The target was the lysozyme inhibitor LprI-like N-terminal domain-containing protein from Vibrio. Its site was a helical surface with a hydrophobic patch bordered by acidic and basic side chains.

Target sequence: MVGKKFMAYTMTYCFVFFSSSSFAIDNPDAVDYTQRYLEVVSQYESQLNAIDSTGIDVLAKYSNYMDFLDSELNNAYGLAREKIPSKEFDNLKQSQRQWIKYRDAEFEFIDVNWVQENFGTSSRLSRFHYKASVIKSRTTQLYDYVKNY

Starting minibinder, 66 residues: MSKEEKEKLIKEARIEMAKILKQLREKGLGNMSKRAILRLQSEAVPKLDAKSIEEVYEEVKKILKQ

Predicted structure:
Amino acid sequence: MVGKKFMAYTMTYCFVFFSSSSFAIDNPDAVDYTQRYLEVVSQYESQLNAIDSTGIDVLAKYSNYMDFLDSELNNAYGLAREKIPSKEFDNLKQSQRQWIKYRDAEFEFIDVNWVQENFGTSSRLSRFHYKASVIKSRTTQLYDYVKNY
Amino acid sequence: MSKEEKEKLIKEARIEMAKILKQLREKGLGNMSKRAILRLQSEAVPKLDAKSIEEVYEEVKKILKQ
């Protein structure tokens, strides 16, 4: 008799918590997007680290990586717009506007600092490296926010 | 920037764009996006504005079209 009551209470309690957590993760599609993003980042960075040249092939790979990061930034922001309640999203929208201003200023610094006169023939590769890091950091941060919804 | 300086940069950009497109084809990277190619050019000729870089791309691509 006691086990029957405990079983029913436990099942009800577990059902409520399971419904609140629903399906082990916040959104299976959102988790899949985050994992795919991280896997592709890892692939790009591994390939870039393995290239033993400063020629067109490494620069092309970086340029493609920058395209991927820009696309993922837009995707992560779009998910945030969709999933975050509109009042709270208005605050993220303002944050994103400030981040864009920061990004533009940081890219300007990178452009004037890593020139051939200052850092030699690898300056273009260094500029790509530092610019990619700025976008990667924000994109990852936005995906981390969305994960909670 | 003076008109003469800009004309010099555009001439340089034409040479660099042709080099980029030929090198990409030789490396099997001819399917790169226009945006990625324009980014390569902007890093090679950083003083030239984005609109002029795009115009150079379209011009050189037309000349090299096969």

All structures and outcomes described here were computed, and none has been confirmed by experiment.

In the starting model, Gln23, Leu24 and Lys27 of the binder's first helix gathered around target Ile56. In the following loop, Met32 lay against target Ala60 and Asn64, and Ser33 hydrogen-bonded to target Asp67. The second helix paired Arg35 and Arg39 with target Asp67 and Asp70, set Ala36 and Leu40 against target Ser63, and extended Glu43 toward target Arg127 and Lys131.

The first mutant, Ile15Glu with Ala18Lys, lowered predicted affinity sharply. Neither first-helix position had made a lasting contact with the target, yet the mutant could not be placed reliably. The contacts did not explain this, although the new charges may have disturbed the binder's own fold.

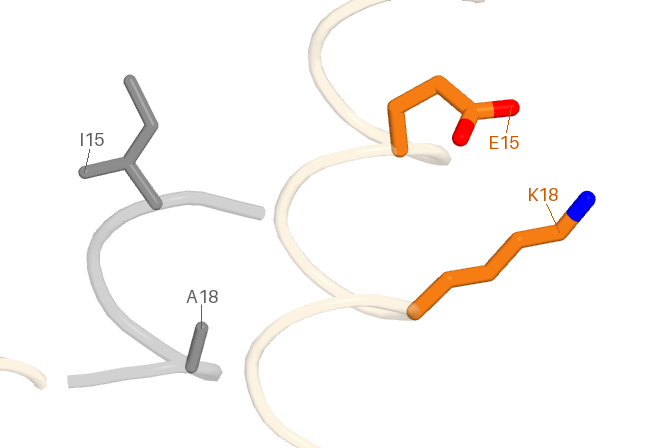
Ala18Lys and Ile15Glu are overlaid on the earlier pose, with old side chains gray and new ones orange; target residues, blue elsewhere, are too distant to appear. These views use one predicted model apiece and draw its polar contacts as dashes; only those that persist from model to model count as bonds in the text.

With Arg35Lys and Arg39His in the second helix, computed binding went down. Both arginines had formed salt bridges with target Asp67 and Asp70, and Arg39 had also hydrogen-bonded to target Ser63 and rested against Met66 and Phe128. No dependable pose emerged. Histidine, shorter and mostly uncharged, probably could not do all that work, though its effect was not isolated.

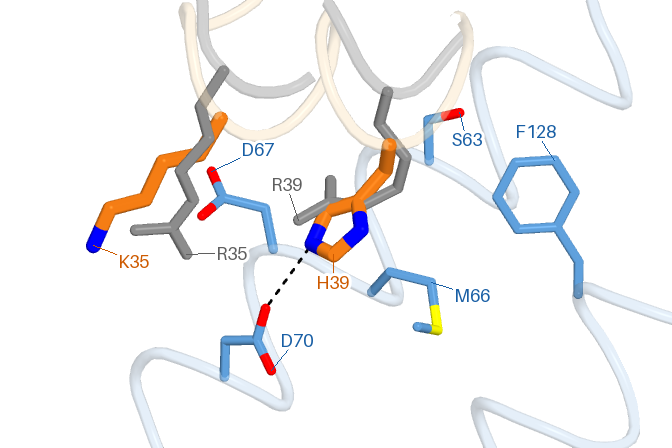
Arg39His and Arg35Lys are shown with target Ser63, Met66, Asp67, Asp70 and Phe128.

Arg35His with Glu43Arg was strongly disfavored by the calculation. The pair removed a positive charge facing target Asp67 and Asp70 and reversed the charge facing target Arg127 and Lys131. Lost attraction and new repulsion were plausible causes, but the modelled complex was too uncertain to show either.

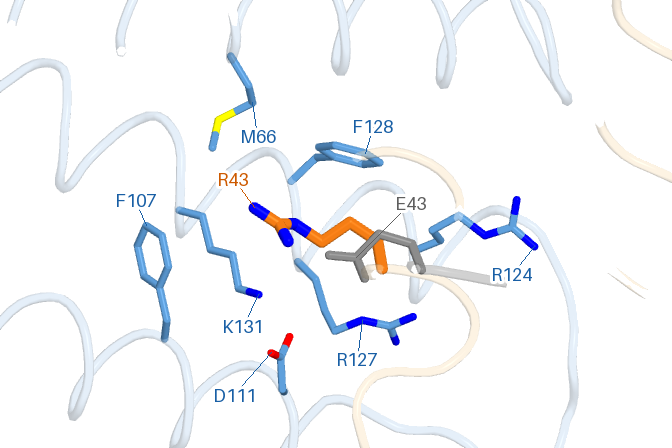
Glu43Arg is shown among target residues including Asp111, Arg124, Arg127 and Lys131.

Predicted affinity fell steeply when Ile20Met was combined with Arg35His. Binder Ile20, in the first helix, had no persistent target partner, whereas Arg35 had engaged the two aspartates. The binder's placement became unclear. Both mutants containing His35 had now fared poorly, suggesting a need for positive charge there, although each carried a second replacement.

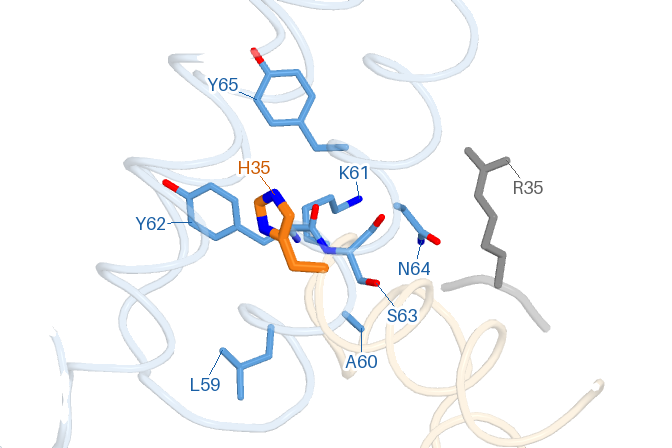
Arg35His is overlaid on the earlier pose beside target residues Leu59 through Tyr65.

The single replacement Leu40Phe caused a large decrease in predicted affinity. Binder Leu40 had sat in the middle of the interface, among target Leu59, Ala60, Ser63 and Phe128. Phenylalanine kept the hydrophobic character but yielded no trustworthy pose, so its broad, rigid ring was probably the wrong shape for this space.

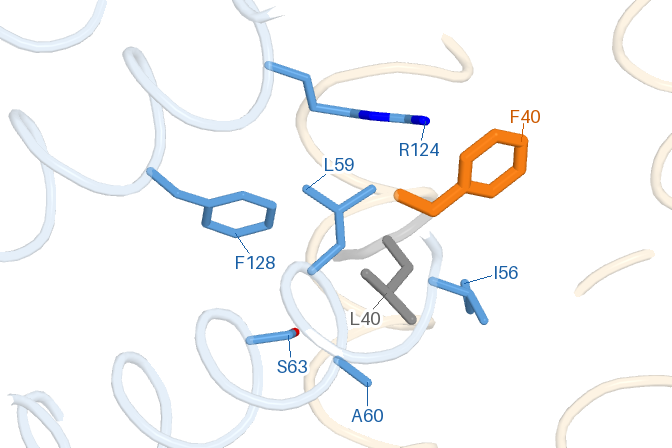
Leu40Phe is overlaid on the earlier pose near target Leu59, Ala60, Ser63 and Phe128.

Ala44Ile, one turn along the second helix, sent computed binding far down. The alanine had only grazed target Arg124, and the mutant had no well-defined position on the target. A bulky, beta-branched side chain may have crowded this edge or weakened the end of the helix.

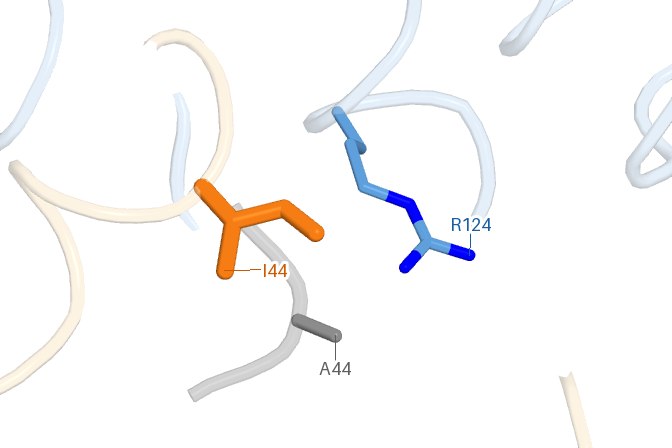
Ala44Ile is overlaid on the earlier pose next to target Arg124.

With Gln23Glu and Glu43Asn, predicted affinity rose sharply, and this mutant displaced the starting design as the current lead. Binder position 23 stayed against target Ile56. Glu43 had formed salt bridges with target Arg127 and Lys131, but had also lain near the negative charge of target Asp111. Asn43 instead hydrogen-bonded to the target's Arg127 and Arg124 backbone while keeping the packing against Arg124 and Phe128. Binder Pro46 settled onto target Asp111, and binder Arg35 and Arg39 onto target Asp67, while Met32 left target Asn64. Relief of charge repulsion was a reasonable explanation, though Glu23 may have contributed.

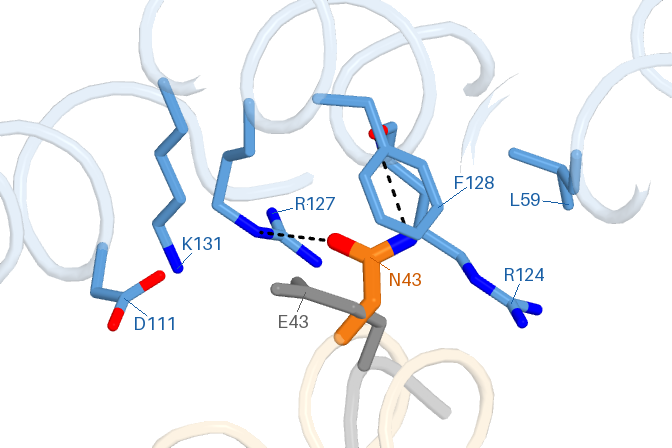
Glu43Asn is shown with target Leu59, Asp111, Arg124, Arg127, Phe128 and Lys131.

Gln41Leu increased predicted affinity and was carried into the current lead. Neither side chain at this second-helix position held a consistent target contact, so the interface offered no direct explanation. Leucine may have stabilized the helix or its packing within the binder.

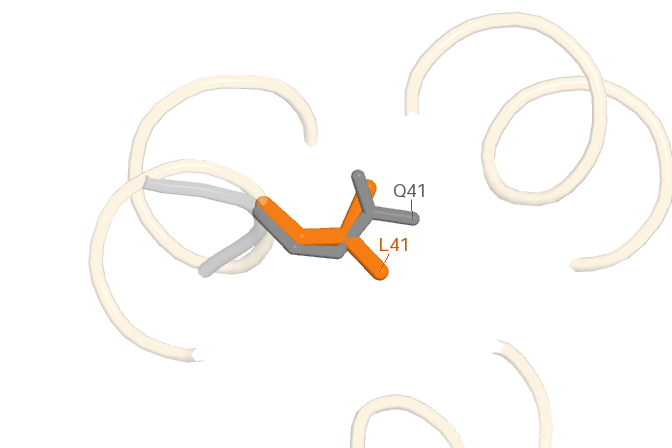
Gln41Leu is shown with no target residue near enough to draw.

The calculation favored Leu29Ile with Arg35Lys, and both joined the current lead. In the binder's loop, Leu29 had only brushed target Asp57 and Ala60, whereas Ile29 packed against both. Arg35 had by then been paired with target Asp67, and Lys35 bridged to Asp70 instead. Binder Asn31 also gained a backbone hydrogen bond with target Asn64. A better seated loop may have helped, but the replacements were not tried separately. That lysine was acceptable here suggested His39 had been the greater liability in the earlier pair.

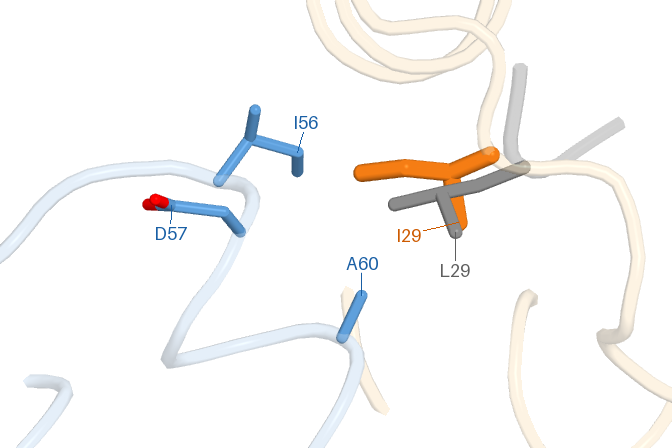
Leu29Ile is shown with target Ile56, Asp57 and Ala60.

Computed binding went down with Pro46Gly. The proline, in the loop after the second helix, had leaned on target Asp111, and glycine kept no regular contact. Losing the ring probably cost both a packing surface and some backbone rigidity.

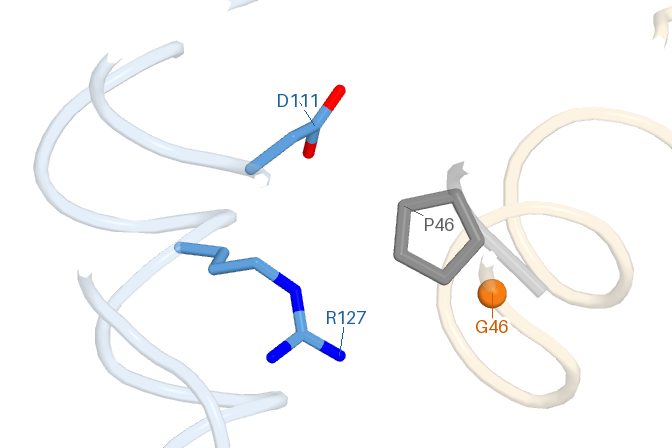
Pro46Gly is shown with target Asp111 and Arg127.

Ile20Val with Leu24Trp brought a large fall in predicted affinity. Binder position 20 remained at the fringe of target Ile56, but Trp24 lost the contact that leucine had made with it. Binder Lys27 also left Ile56, and hydrogen bonds from Asn31 to target Asn64 and from Arg39 to target Ser63 disappeared, while Leu40 and Asn43 gained bonds to target Arg124. The large indole may have shifted the binder, although a role for Val20 could not be excluded.

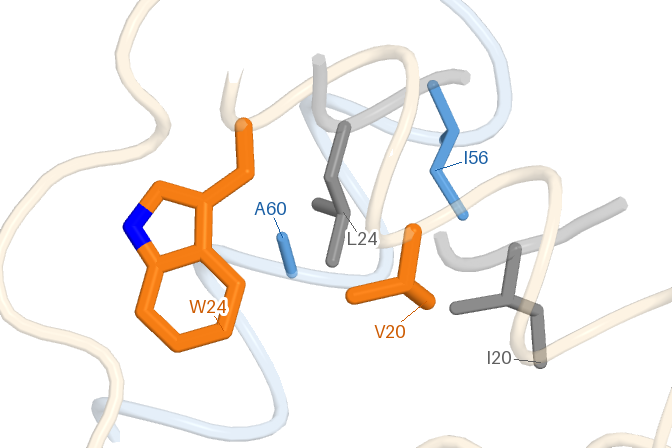
Leu24Trp and Ile20Val are shown with target Ile56 and Ala60.

Asn31Ser was heavily disfavored by the calculation. The backbone hydrogen bond to target Asn64 vanished, as did the contacts of binder Leu24, Ile29 and Ser33 with target Ile56, Ala60 and Asp67, respectively. Binder Ile20, Glu23 and Met32 made new contacts around Ile56. Such widespread change from one replacement suggested that asparagine helped set the shape of the loop.

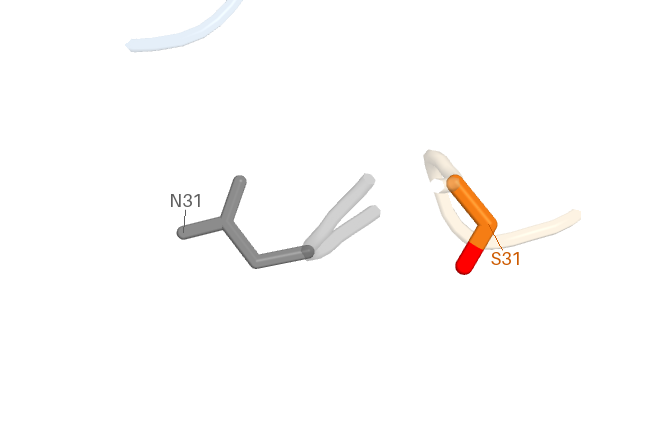
Asn31Ser is shown with the old binder overlaid on the new pose and no target residue close enough to draw.

Predicted affinity decreased for Asn31His with Ala44Asp. His31 kept only a glancing contact with target Asn64. Asp44 formed a salt bridge with target Arg124, but binder Glu16, which paired with that arginine in the current lead, lost its own. The mutant apparently traded one salt bridge for another while loosening the loop.

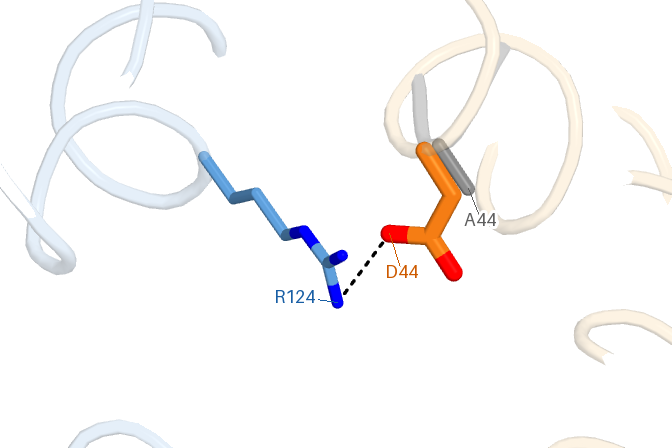
Ala44Asp is shown with target Arg124.

When Asn43Gly was paired with Pro46Ile, computed binding dropped steeply. Glycine removed the side chain that had engaged target Arg124, Arg127 and Phe128, and isoleucine replaced the ring resting on target Asp111. The complex could not be modelled with confidence, perhaps because this end of the binder lost both contacts and stiffness.

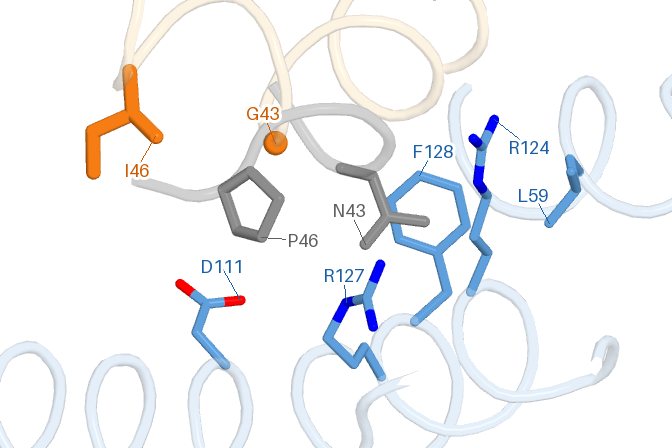
Asn43Gly and Pro46Ile are overlaid on the earlier pose near target Asp111, Arg124, Arg127 and Phe128.

Asn31Leu with Leu40Arg greatly decreased predicted affinity. In the current lead, Asn31 bonded to target Asn64, and Leu40 nestled among target Leu59, Ser63 and Phe128. The mutant gave no reliable arrangement. Burying a charge in that largely hydrophobic patch was probably costly, and the loop replacement may have added to the loss.

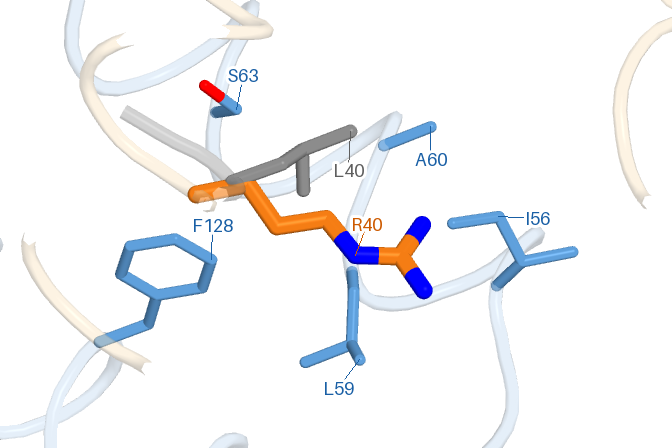
Leu40Arg is overlaid on the earlier pose with target Ile56, Leu59, Ala60, Ser63 and Phe128.

The calculation strongly disfavored Ala36Thr with Asn43Glu. Binder Ala36 had fitted closely against target Ser63, where a branched threonine may have lacked room, and Glu43 returned a negative charge to the neighborhood of target Asp111. The pose was left unresolved. Because the starting design had docked with Glu43, that residue alone seemed unlikely to explain everything.

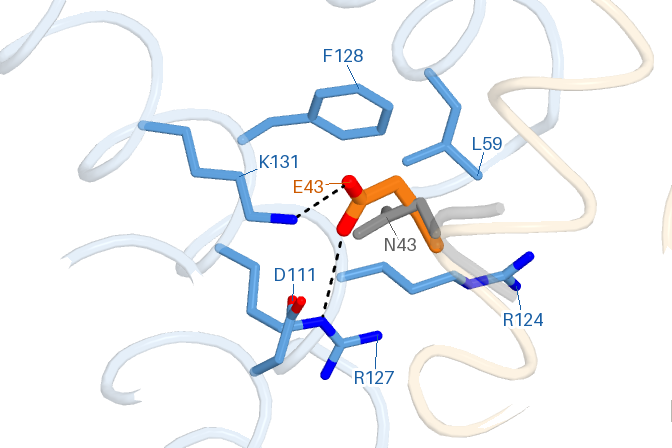
Asn43Glu is shown among target residues including Asp111, Arg124, Arg127 and Lys131.

With Glu16Gln and Ala36Asn, predicted affinity fell. Neutral Gln16 gave up the salt bridge to target Arg124. Asn36 kept the contacts with target Ser63, hydrogen-bonded to Asn64 and touched Asp67, but binder Asn31 and Ser33 lost their bonds to those last two residues. Binder Lys35 switched from target Asp70 to Asp67, and Leu40 and Asn43 gained hydrogen bonds to target Arg124. The new contacts seemingly did not repay the lost ones.

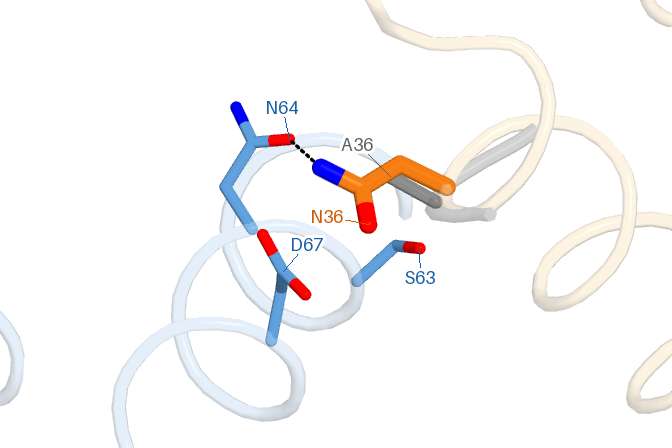
Ala36Asn is shown with target Ser63, Asn64 and Asp67.

The best design overall carried Gln23Glu, Leu29Ile, Arg35Lys, Gln41Leu and Glu43Asn. Its predicted affinity was far above that of the starting design, and its interface was modelled with confidence.

Final sequence: MSKEEKEKLIKEARIEMAKILKELREKGIGNMSKKAILRLLSNAVPKLDAKSIEEVYEEVKKILKQ

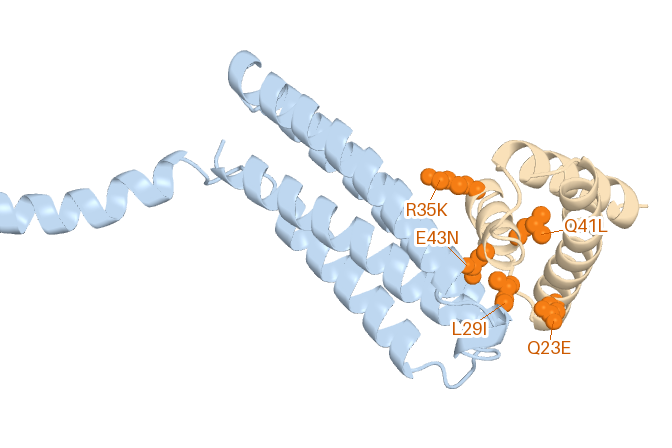
The whole final complex is shown with the target pale blue, the binder pale orange and side chains that differ from the start as orange spheres.

The predictions favored a binder centered on Leu40 against target Leu59 and Phe128, a small Ala36 against target Ser63, and positive side chains, Arg39 and Lys35, facing the target's Asp67 and Asp70 patch. On one side, they favored Leu24, flanked by Glu23 and Lys27, around target Ile56, with loop residues Ile29, Asn31 and Ser33 meeting target Ala60, Asn64 and Asp67. On the other, they favored a neutral hydrogen-bonding Asn43 beside target Arg127, Pro46 on target Asp111, and an acidic Glu16 paired with target Arg124. Leucine was preferred to glutamine at binder position 41 despite making no steady contact.

The clearest things to avoid in the binder, judging from single replacements, were phenylalanine at 40, isoleucine at 44, serine at 31 and glycine at 46. Paired replacements argued less directly against histidine at 35 or 39, more bulk at 24 or 36, and charge at 15, 18, 40 or 43. Added contacts did not raise computed binding when they came at the expense of the loop's hydrogen bonds.